# Designing a minibinder against a group 1 glycosyl transferase

A leucine on an accessible β-strand sits in the middle of this binding site, with helices and loops around it. The target is a group 1 glycosyl transferase from Paramaledivibacter caminithermalis, possibly a single domain of it, and the binder is a 70-residue miniprotein.

Target sequence: MKPIYARSKVLLVPSICHEGFGRIIIEANINQVPVIASNVGGIKEAMGDGQVIIDDYLNINCFIDELNYLLNNYDWYKQLKKEALKNSIRFQETNLIQILNQFKV

Starting binder: MSFKERLIKEVLERFPNYIIRIYVPEGEEEEEYEIGREVRLRVRVGGRTRIYPPPKNPNDILSLPSPSQQ

The two are predicted to dock like this:
């Protein structure tokens, strides 16, 4: 059985609101799916360092140009997959720390 | 045409050989488009999920919150 994100090449998160996106981003990242996301609210925290964040996120061409670039530059795509995996590990470590702190309080 | 609709159209037209996923929160809805040879939409509202187009095999229906909409 294929994980739903394992067959995806890229996830786009073109949000203009600041609601939590951590679940969707981490689910993609666990499967080494790179994310291209708007620079709004908590998205930057969920993305960690090294993934693609769009500052001009009301401009569709910014998303399309980044997508085109990574799909045509395999070494860059491979680097983004490594960054996605790193971010998924960071999130797992953060959750473990929160669980351990719960036991100490 | 909305930003979301324009983005989906551009992705479908320019990158038809890839599976590109677009996650778009829309108020109380979470919309997730899977764009490839066909477009699939998953909508989650309050913990319920609908998939469009509906599965052809009734046993493949994952989660439909109500009977066919009126």

All structures here are models, and every verdict on binding is computed from them, not measured.

At the start, the binder's first strand pairs with the target backbone at K9, V10 and L12, the central leucine. The binder's first helix and the following loop lie against the target helix bearing I60, F63, I64, L67 and L71. Each round is built on, and compared with, the best design so far, called the working design. Mutations are always in the binder, and target residues are labelled as such.

## Round 1: P25R

P25, at the end of the binder's first strand, rests against target F21. When P25R is applied, contact with the target is predicted to strengthen, and the variant becomes the working design.

The arginine hydrogen-bonds to the backbone of target G20, and binder L7 picks up target I60. A long, flexible side chain probably reaches parts of this target loop that proline cannot.

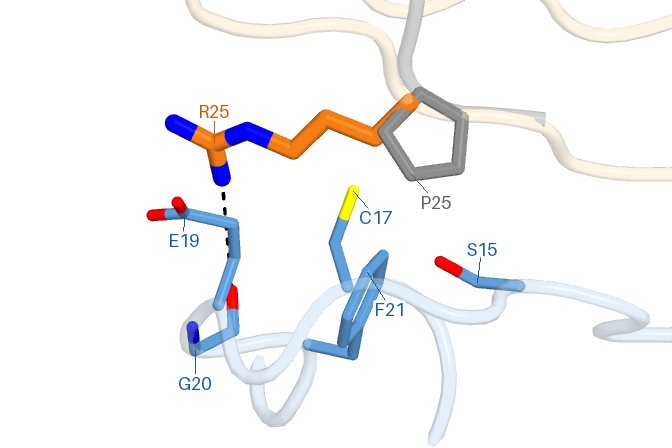
P25R beside target S15, E19, G20 and F21, with the old side chain gray, the new one orange and target residues blue. Here and below, any dashes link polar atoms that lie close in one sampled model; the description keeps to bonds found in a majority of the models.

## Round 2: L7F/R25A

Helix residue L7 touches target L12, P14, I60 and I64, while R25 bonds to the target G20 backbone. After L7F/R25A, the predicted affinity is much lower, and neither mutation is kept.

F7 reaches target F63 but loses target I64, and binder F3 loses its own contact with that F63. A25 touches target F21 without a hydrogen bond. Crowding by the new ring, the lost arginine, or both could be responsible.

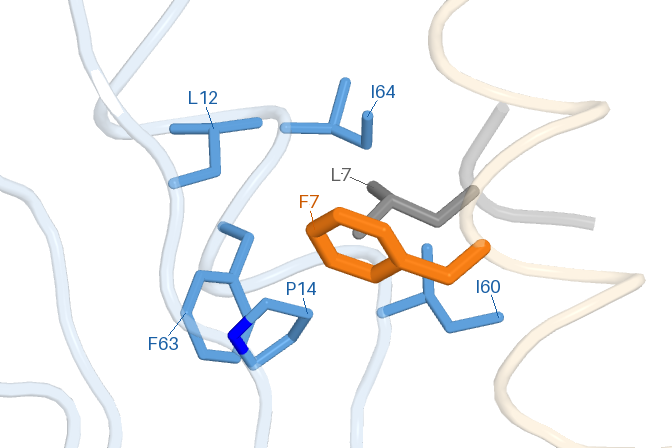
L7F among target L12, P14, I60, F63 and I64.

## Round 3: E26S

E26, on the first strand, has no lasting contact with the target. The computed call on E26S is no real difference, so the working design stands.

Serine makes no contact either, which may be why removing this charge matters so little.

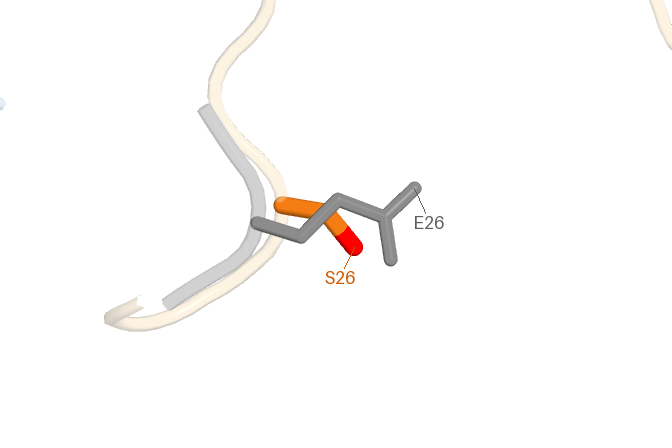
E26S, with no target residue near enough to draw.

## Round 4: I19V/R21H/R25E

Along the first strand, I19 touches target S8, R21 lies against target Y5 and L11, and R25 bonds to target G20. Binding after I19V/R21H/R25E is predicted to be weaker, and the set is dropped.

The strand pairing survives, and V19 adds target R7. H21 hydrogen-bonds to target S8 but loses target L11, while E25 trades the G20 bond for contact with target F21. Binder E34 gains a salt bridge to target R7, apparently too little to compensate. Shorter side chains at 21 and 25 are plausible causes, though neither is isolated.

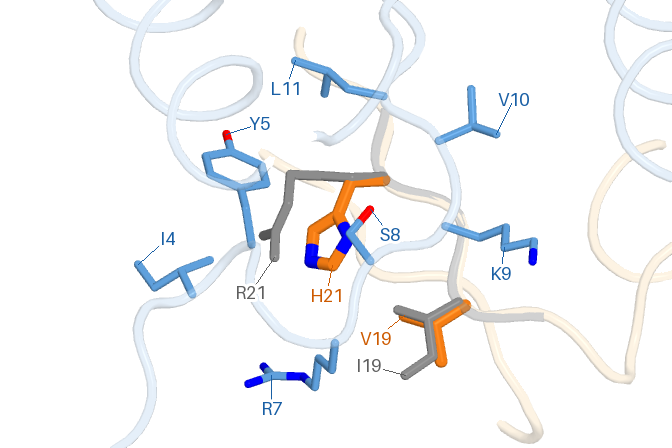
R21H and I19V near target Y5, R7, S8, K9 and L11.

## Round 5: R21G/E34D

R21 covers target Y5 and L11, and E34, on the second strand, only grazes target I4. The R21G/E34D variant shows greatly reduced binding in the model and is discarded.

G21 keeps the backbone pairing and D34 touches target I4, but the binder shifts, with I20 losing target V10 and Y23 losing target V13. Glycine removes the packing surface and tends to loosen a strand, so backbone hydrogen bonds alone may be unable to hold the original position.

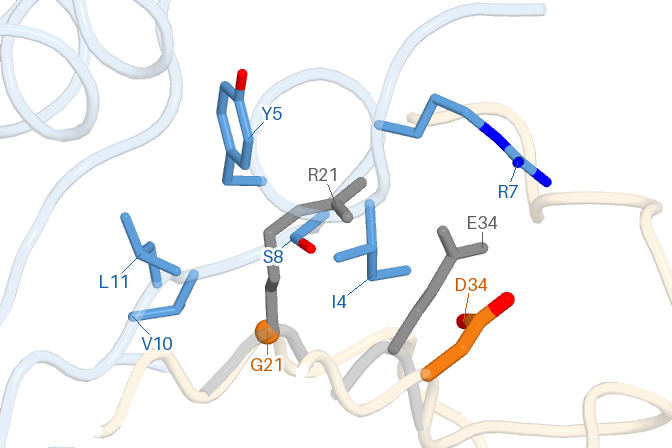
R21G and E34D near target I4, Y5, S8, V10 and L11.

## Round 6: E26S/E29V

Neither E26 nor E29, on the second strand, touches the target persistently. E26S/E29V appears beneficial to predicted binding, and both mutations enter the working design.

The new residues also stay clear of the target, so contacts do not explain the gain. Since E26S alone made little difference, E29V or the combination is implicated. Valine favors β-structure and might steady the binder's own sheet.

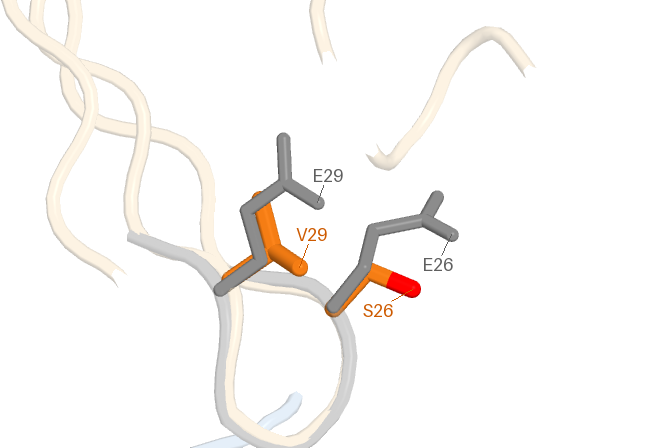
E26S and E29V, with no target residue within drawing range.

## Round 7: Y23I/V24N

Y23 pairs with the target L12 backbone and touches target V13 and I24, while binder V24 meets target P14. When Y23I/V24N is applied, contact with the target should weaken, according to the model. The pair is set aside.

I23 keeps the pairing and target I24, exchanging target V13 for L11 and F21. N24 merely brushes target P14 and S15. A polar amide is probably a poor cover for a proline ring, although losing the tyrosine may also count.

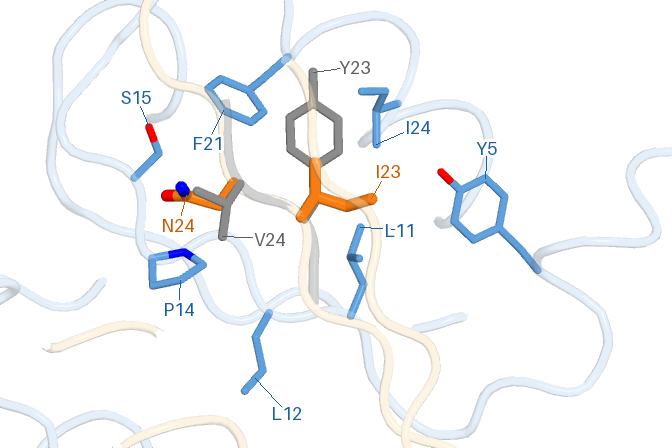
Y23I and V24N around target L11, L12, P14, S15, F21 and I24.

## Round 8: F3Y/R25Y

F3, early in the helix, nestles among target P14, L58, I60 and F63. R25 now bonds through its backbone to target S15. After F3Y/R25Y, the computed affinity is lower, and both are rejected.

Y3 hydrogen-bonds to the target Y57 backbone but loses target F63. Y25 lies against target E19, without the S15 bond. The hydroxyl may draw residue 3 out of its hydrophobic niche, or a stiff ring may fit poorly at 25.

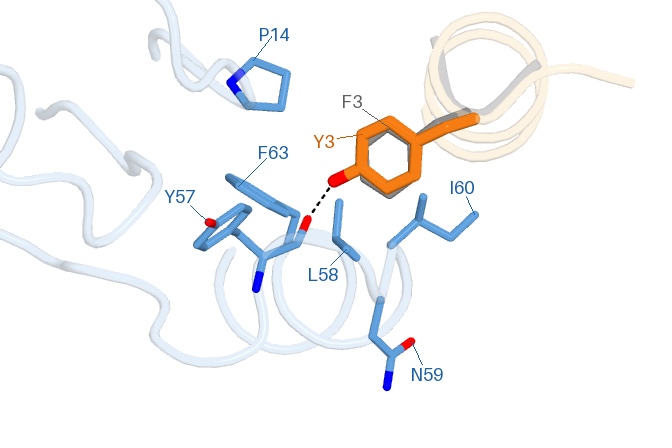
F3Y beside target P14, Y57, L58, I60 and F63.

## Round 9: R14M/I22F

R14, late in the helix, leans on target I64, and strand residue I22 sits against target L12 and P14. For R14M/I22F the predicted call is far worse, so neither is carried forward.

Both replacements keep those partners, but their neighbors suffer: binder F3 loses target P14, L7 loses target L12, and I20 loses target V10. This suggests that the bulkier F22 wedges the surfaces apart, though R14M cannot be cleared.

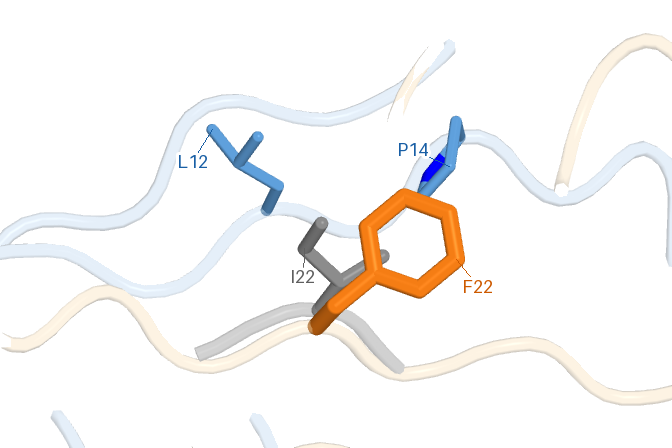
I22F against target L12 and P14.

## Round 10: P55I

P55 lies in a binder loop with no stable target contact. Binding after P55I is expected to be about the same, and the mutation is not adopted here.

Isoleucine also stays off the target, so its added hydrophobic surface presumably has nothing there to bury against.

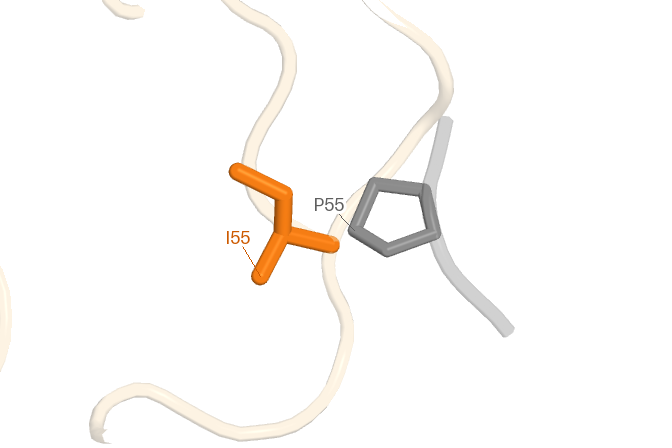
P55I, with no target residue close enough to show.

## Round 11: R6N/F15R/Y18F

Helix residue R6 skims target I60. In the following loop, F15 spans target I64, L67, N68 and L71, and Y18 touches target K9 and L71. The R6N/F15R/Y18F variant shows reduced predicted binding and is dropped.

N6 and F18 keep their predecessors' contacts, whereas R15 has no settled partner. Binder R14 leaves target I64 and hydrogen-bonds to target N68. The likeliest cost is uncovering the largely hydrophobic helix face, which a charged side chain suits poorly.

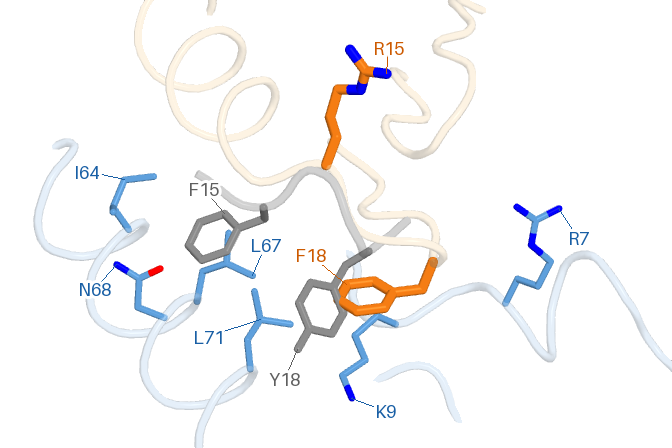
F15R and Y18F near target K9, I64, L67, N68 and L71.

## Round 12: R6Q/I19N

R6 has only a glancing contact with target I60, while I19 touches target R7 and S8 and pairs with the target K9 backbone. R6Q/I19N appears largely inconsequential for predicted binding, leaving the working design as it is.

Q6 settles against target I60. N19 keeps the pairing and adds a hydrogen bond to the target R7 backbone. Both positions seem to tolerate a polar amide, though opposing effects could be cancelling.

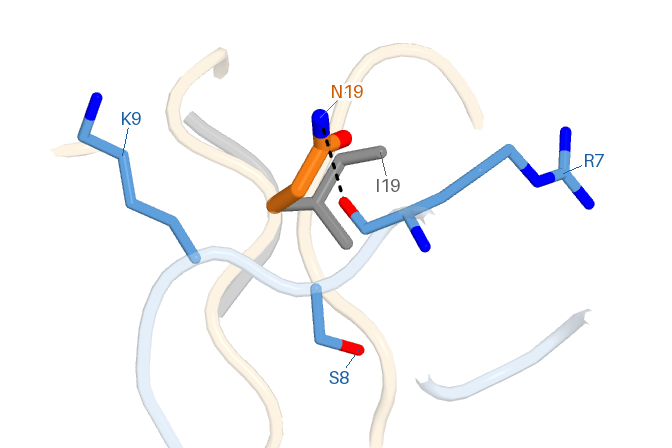
I19N next to target R7, S8 and K9.

## Round 13: F15D/I22E/V24I

F15 covers the target helix from I64 to L71, I22 touches target L12 and P14, and V24 also meets that P14. When F15D/I22E/V24I is applied, modelled contact with the target should weaken sharply. The variant is discarded.

The model cannot place this binder reliably, so no new contacts can be read. The probable trouble is putting carboxylates on hydrophobic surface, where they would shed water without finding a countercharge.

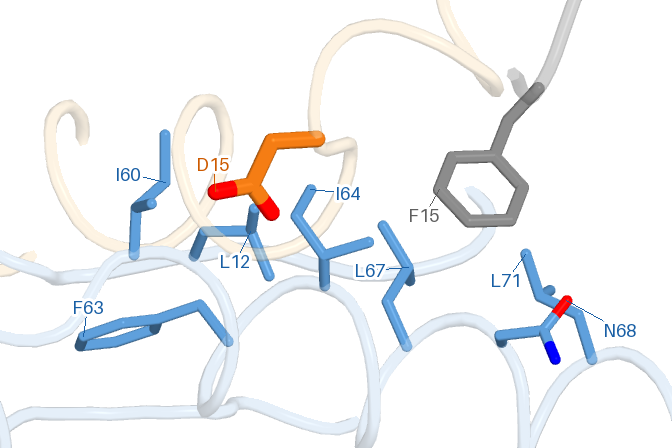
F15D, laid onto the earlier design's pose, near target I64, L67, N68 and L71.

## Round 14: F15L/I22V/Y23F

F15 lies across the target helix, I22 against target L12 and P14, and Y23 against target V13 and I24. After F15L/I22V/Y23F, the expected affinity is much lower, and none is retained.

L15 holds target L67 and L71 but not I64 or N68, and binder R14 also loses that I64. V22 keeps its partners, and F23 adds target F21. Each substitution is conservative but smaller, so together they may leave the interface underfilled.

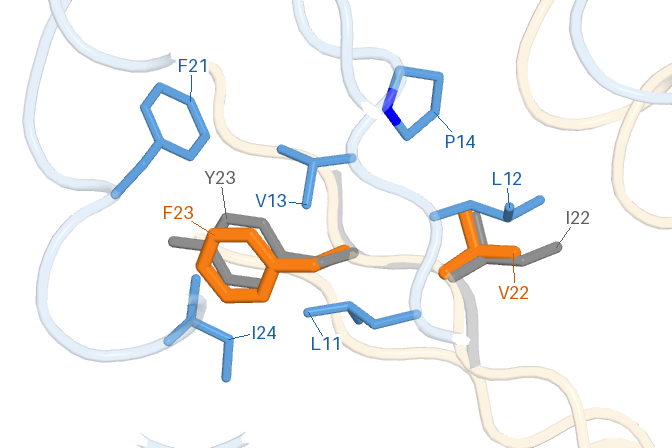
Y23F and I22V among target L12, V13, P14, F21 and I24.

## Round 15: E30A/E34A

On the second strand, E30 forms a salt bridge with target R23, while E34 has no regular partner. The modelled call on E30A/E34A is worse, so both glutamates stay.

A30 makes no lasting contact, and A34 touches target Y5. The lost salt bridge is a natural explanation, but E34 may also help by offering negative charge near target R7.

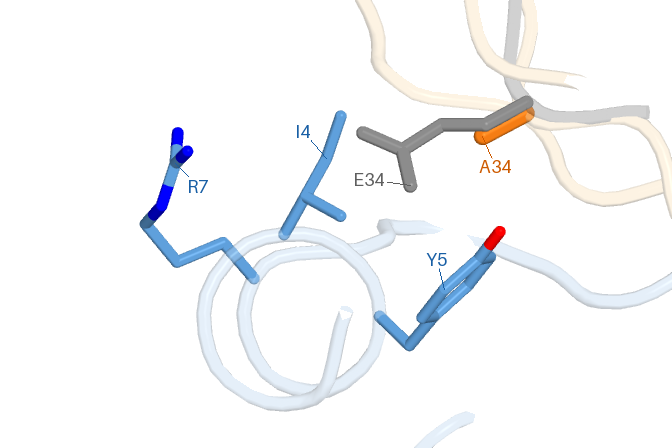
E34A near target I4, Y5 and R7.

## Round 16: V24Y/R25M/P55I

V24 touches target P14, the R25 backbone bonds to target S15, and P55 is off the interface. Binding after V24Y/R25M/P55I is predicted to be stronger, and all three join the working design.

Y24 stays on target P14, and M25 lies against target G20 and F21. I55 makes no contact and was neutral alone, which points toward 24 and 25 without separating them. A ring may cover the proline better, while methionine keeps much of arginine's length and flexibility, suggesting that positive charge is not essential there.

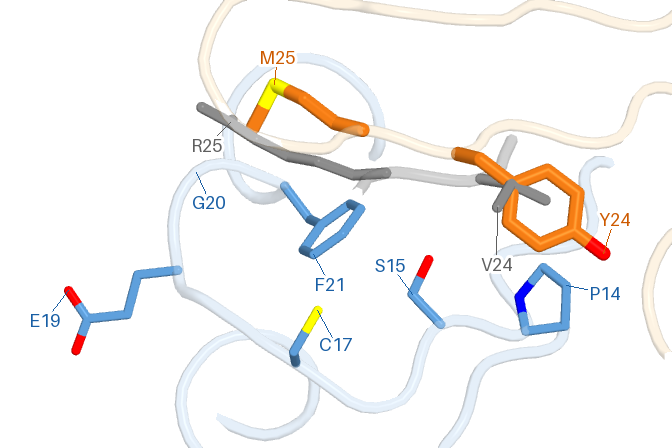
R25M and V24Y beside target P14, S15, G20 and F21.

## Round 17: R6G

R6 remains at the fringe, just brushing target I60. The R6G variant shows essentially unchanged computed binding and is not adopted.

Glycine has the same marginal contact, implying that the arginine side chain contributes little.

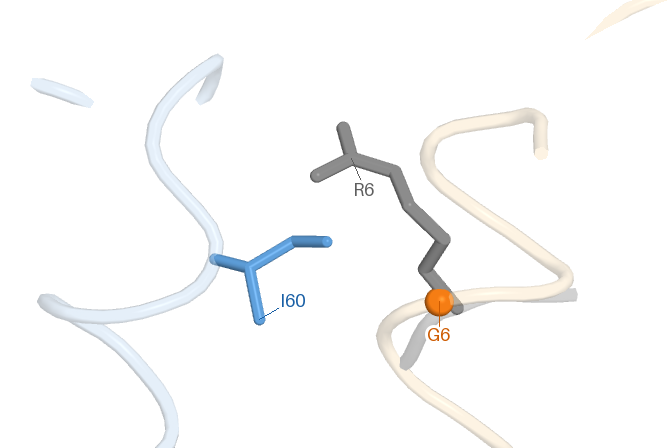
R6G beside target I60.

## The best design and what the target wants

The best design comes from round 16 and differs from the start by V24Y/P25M/E26S/E29V/P55I. It is predicted to bind far better than the starting binder, with a confidently modelled interface.

Final binder: MSFKERLIKEVLERFPNYIIRIYYMSGEVEEEYEIGREVRLRVRVGGRTRIYPPIKNPNDILSLPSPSQQ

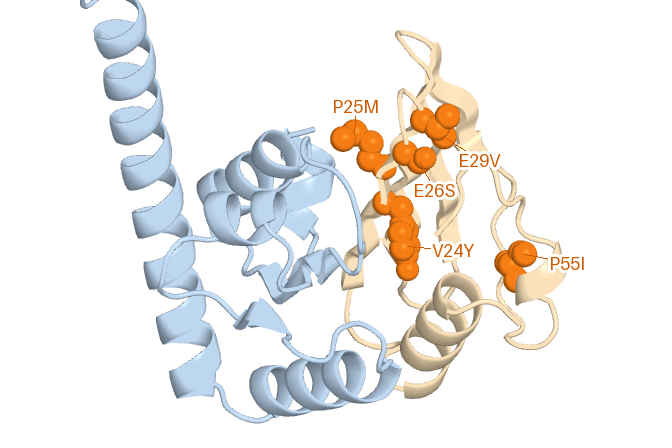
The final complex, with the target pale blue, the binder pale orange and side chains that differ from the start as orange spheres.

The predictions favor a strand that pairs with target K9, V10 and L12 through binder positions 19, 21 and 23, backed by well-fitted side chains. Those are a long arginine at 21 over target Y5 and L11, isoleucines at 20 and 22 around target L12, and tyrosine at 23 against target F21 and I24. At the strand's end, the preferred combination is an aromatic ring at 24 on target P14 and a long, flexible residue at 25 beside target G20 and F21.

On the target helix, they favor hydrophobic cover from binder F3, L7 and F15. Positions 6 and 55 look permissive, as do 19 and 26, while valine at 29 seems to help indirectly. The glutamates at 30 and 34 are worth keeping, although the final model does not retain a steady E30 salt bridge.

The changes to avoid, mostly inferred from combined mutations, are charge at 15 or 22, extra bulk at 7 or 22, glycine at 21, and trimming several core side chains at once. In these models, a new hydrogen bond seldom makes up for lost hydrophobic packing.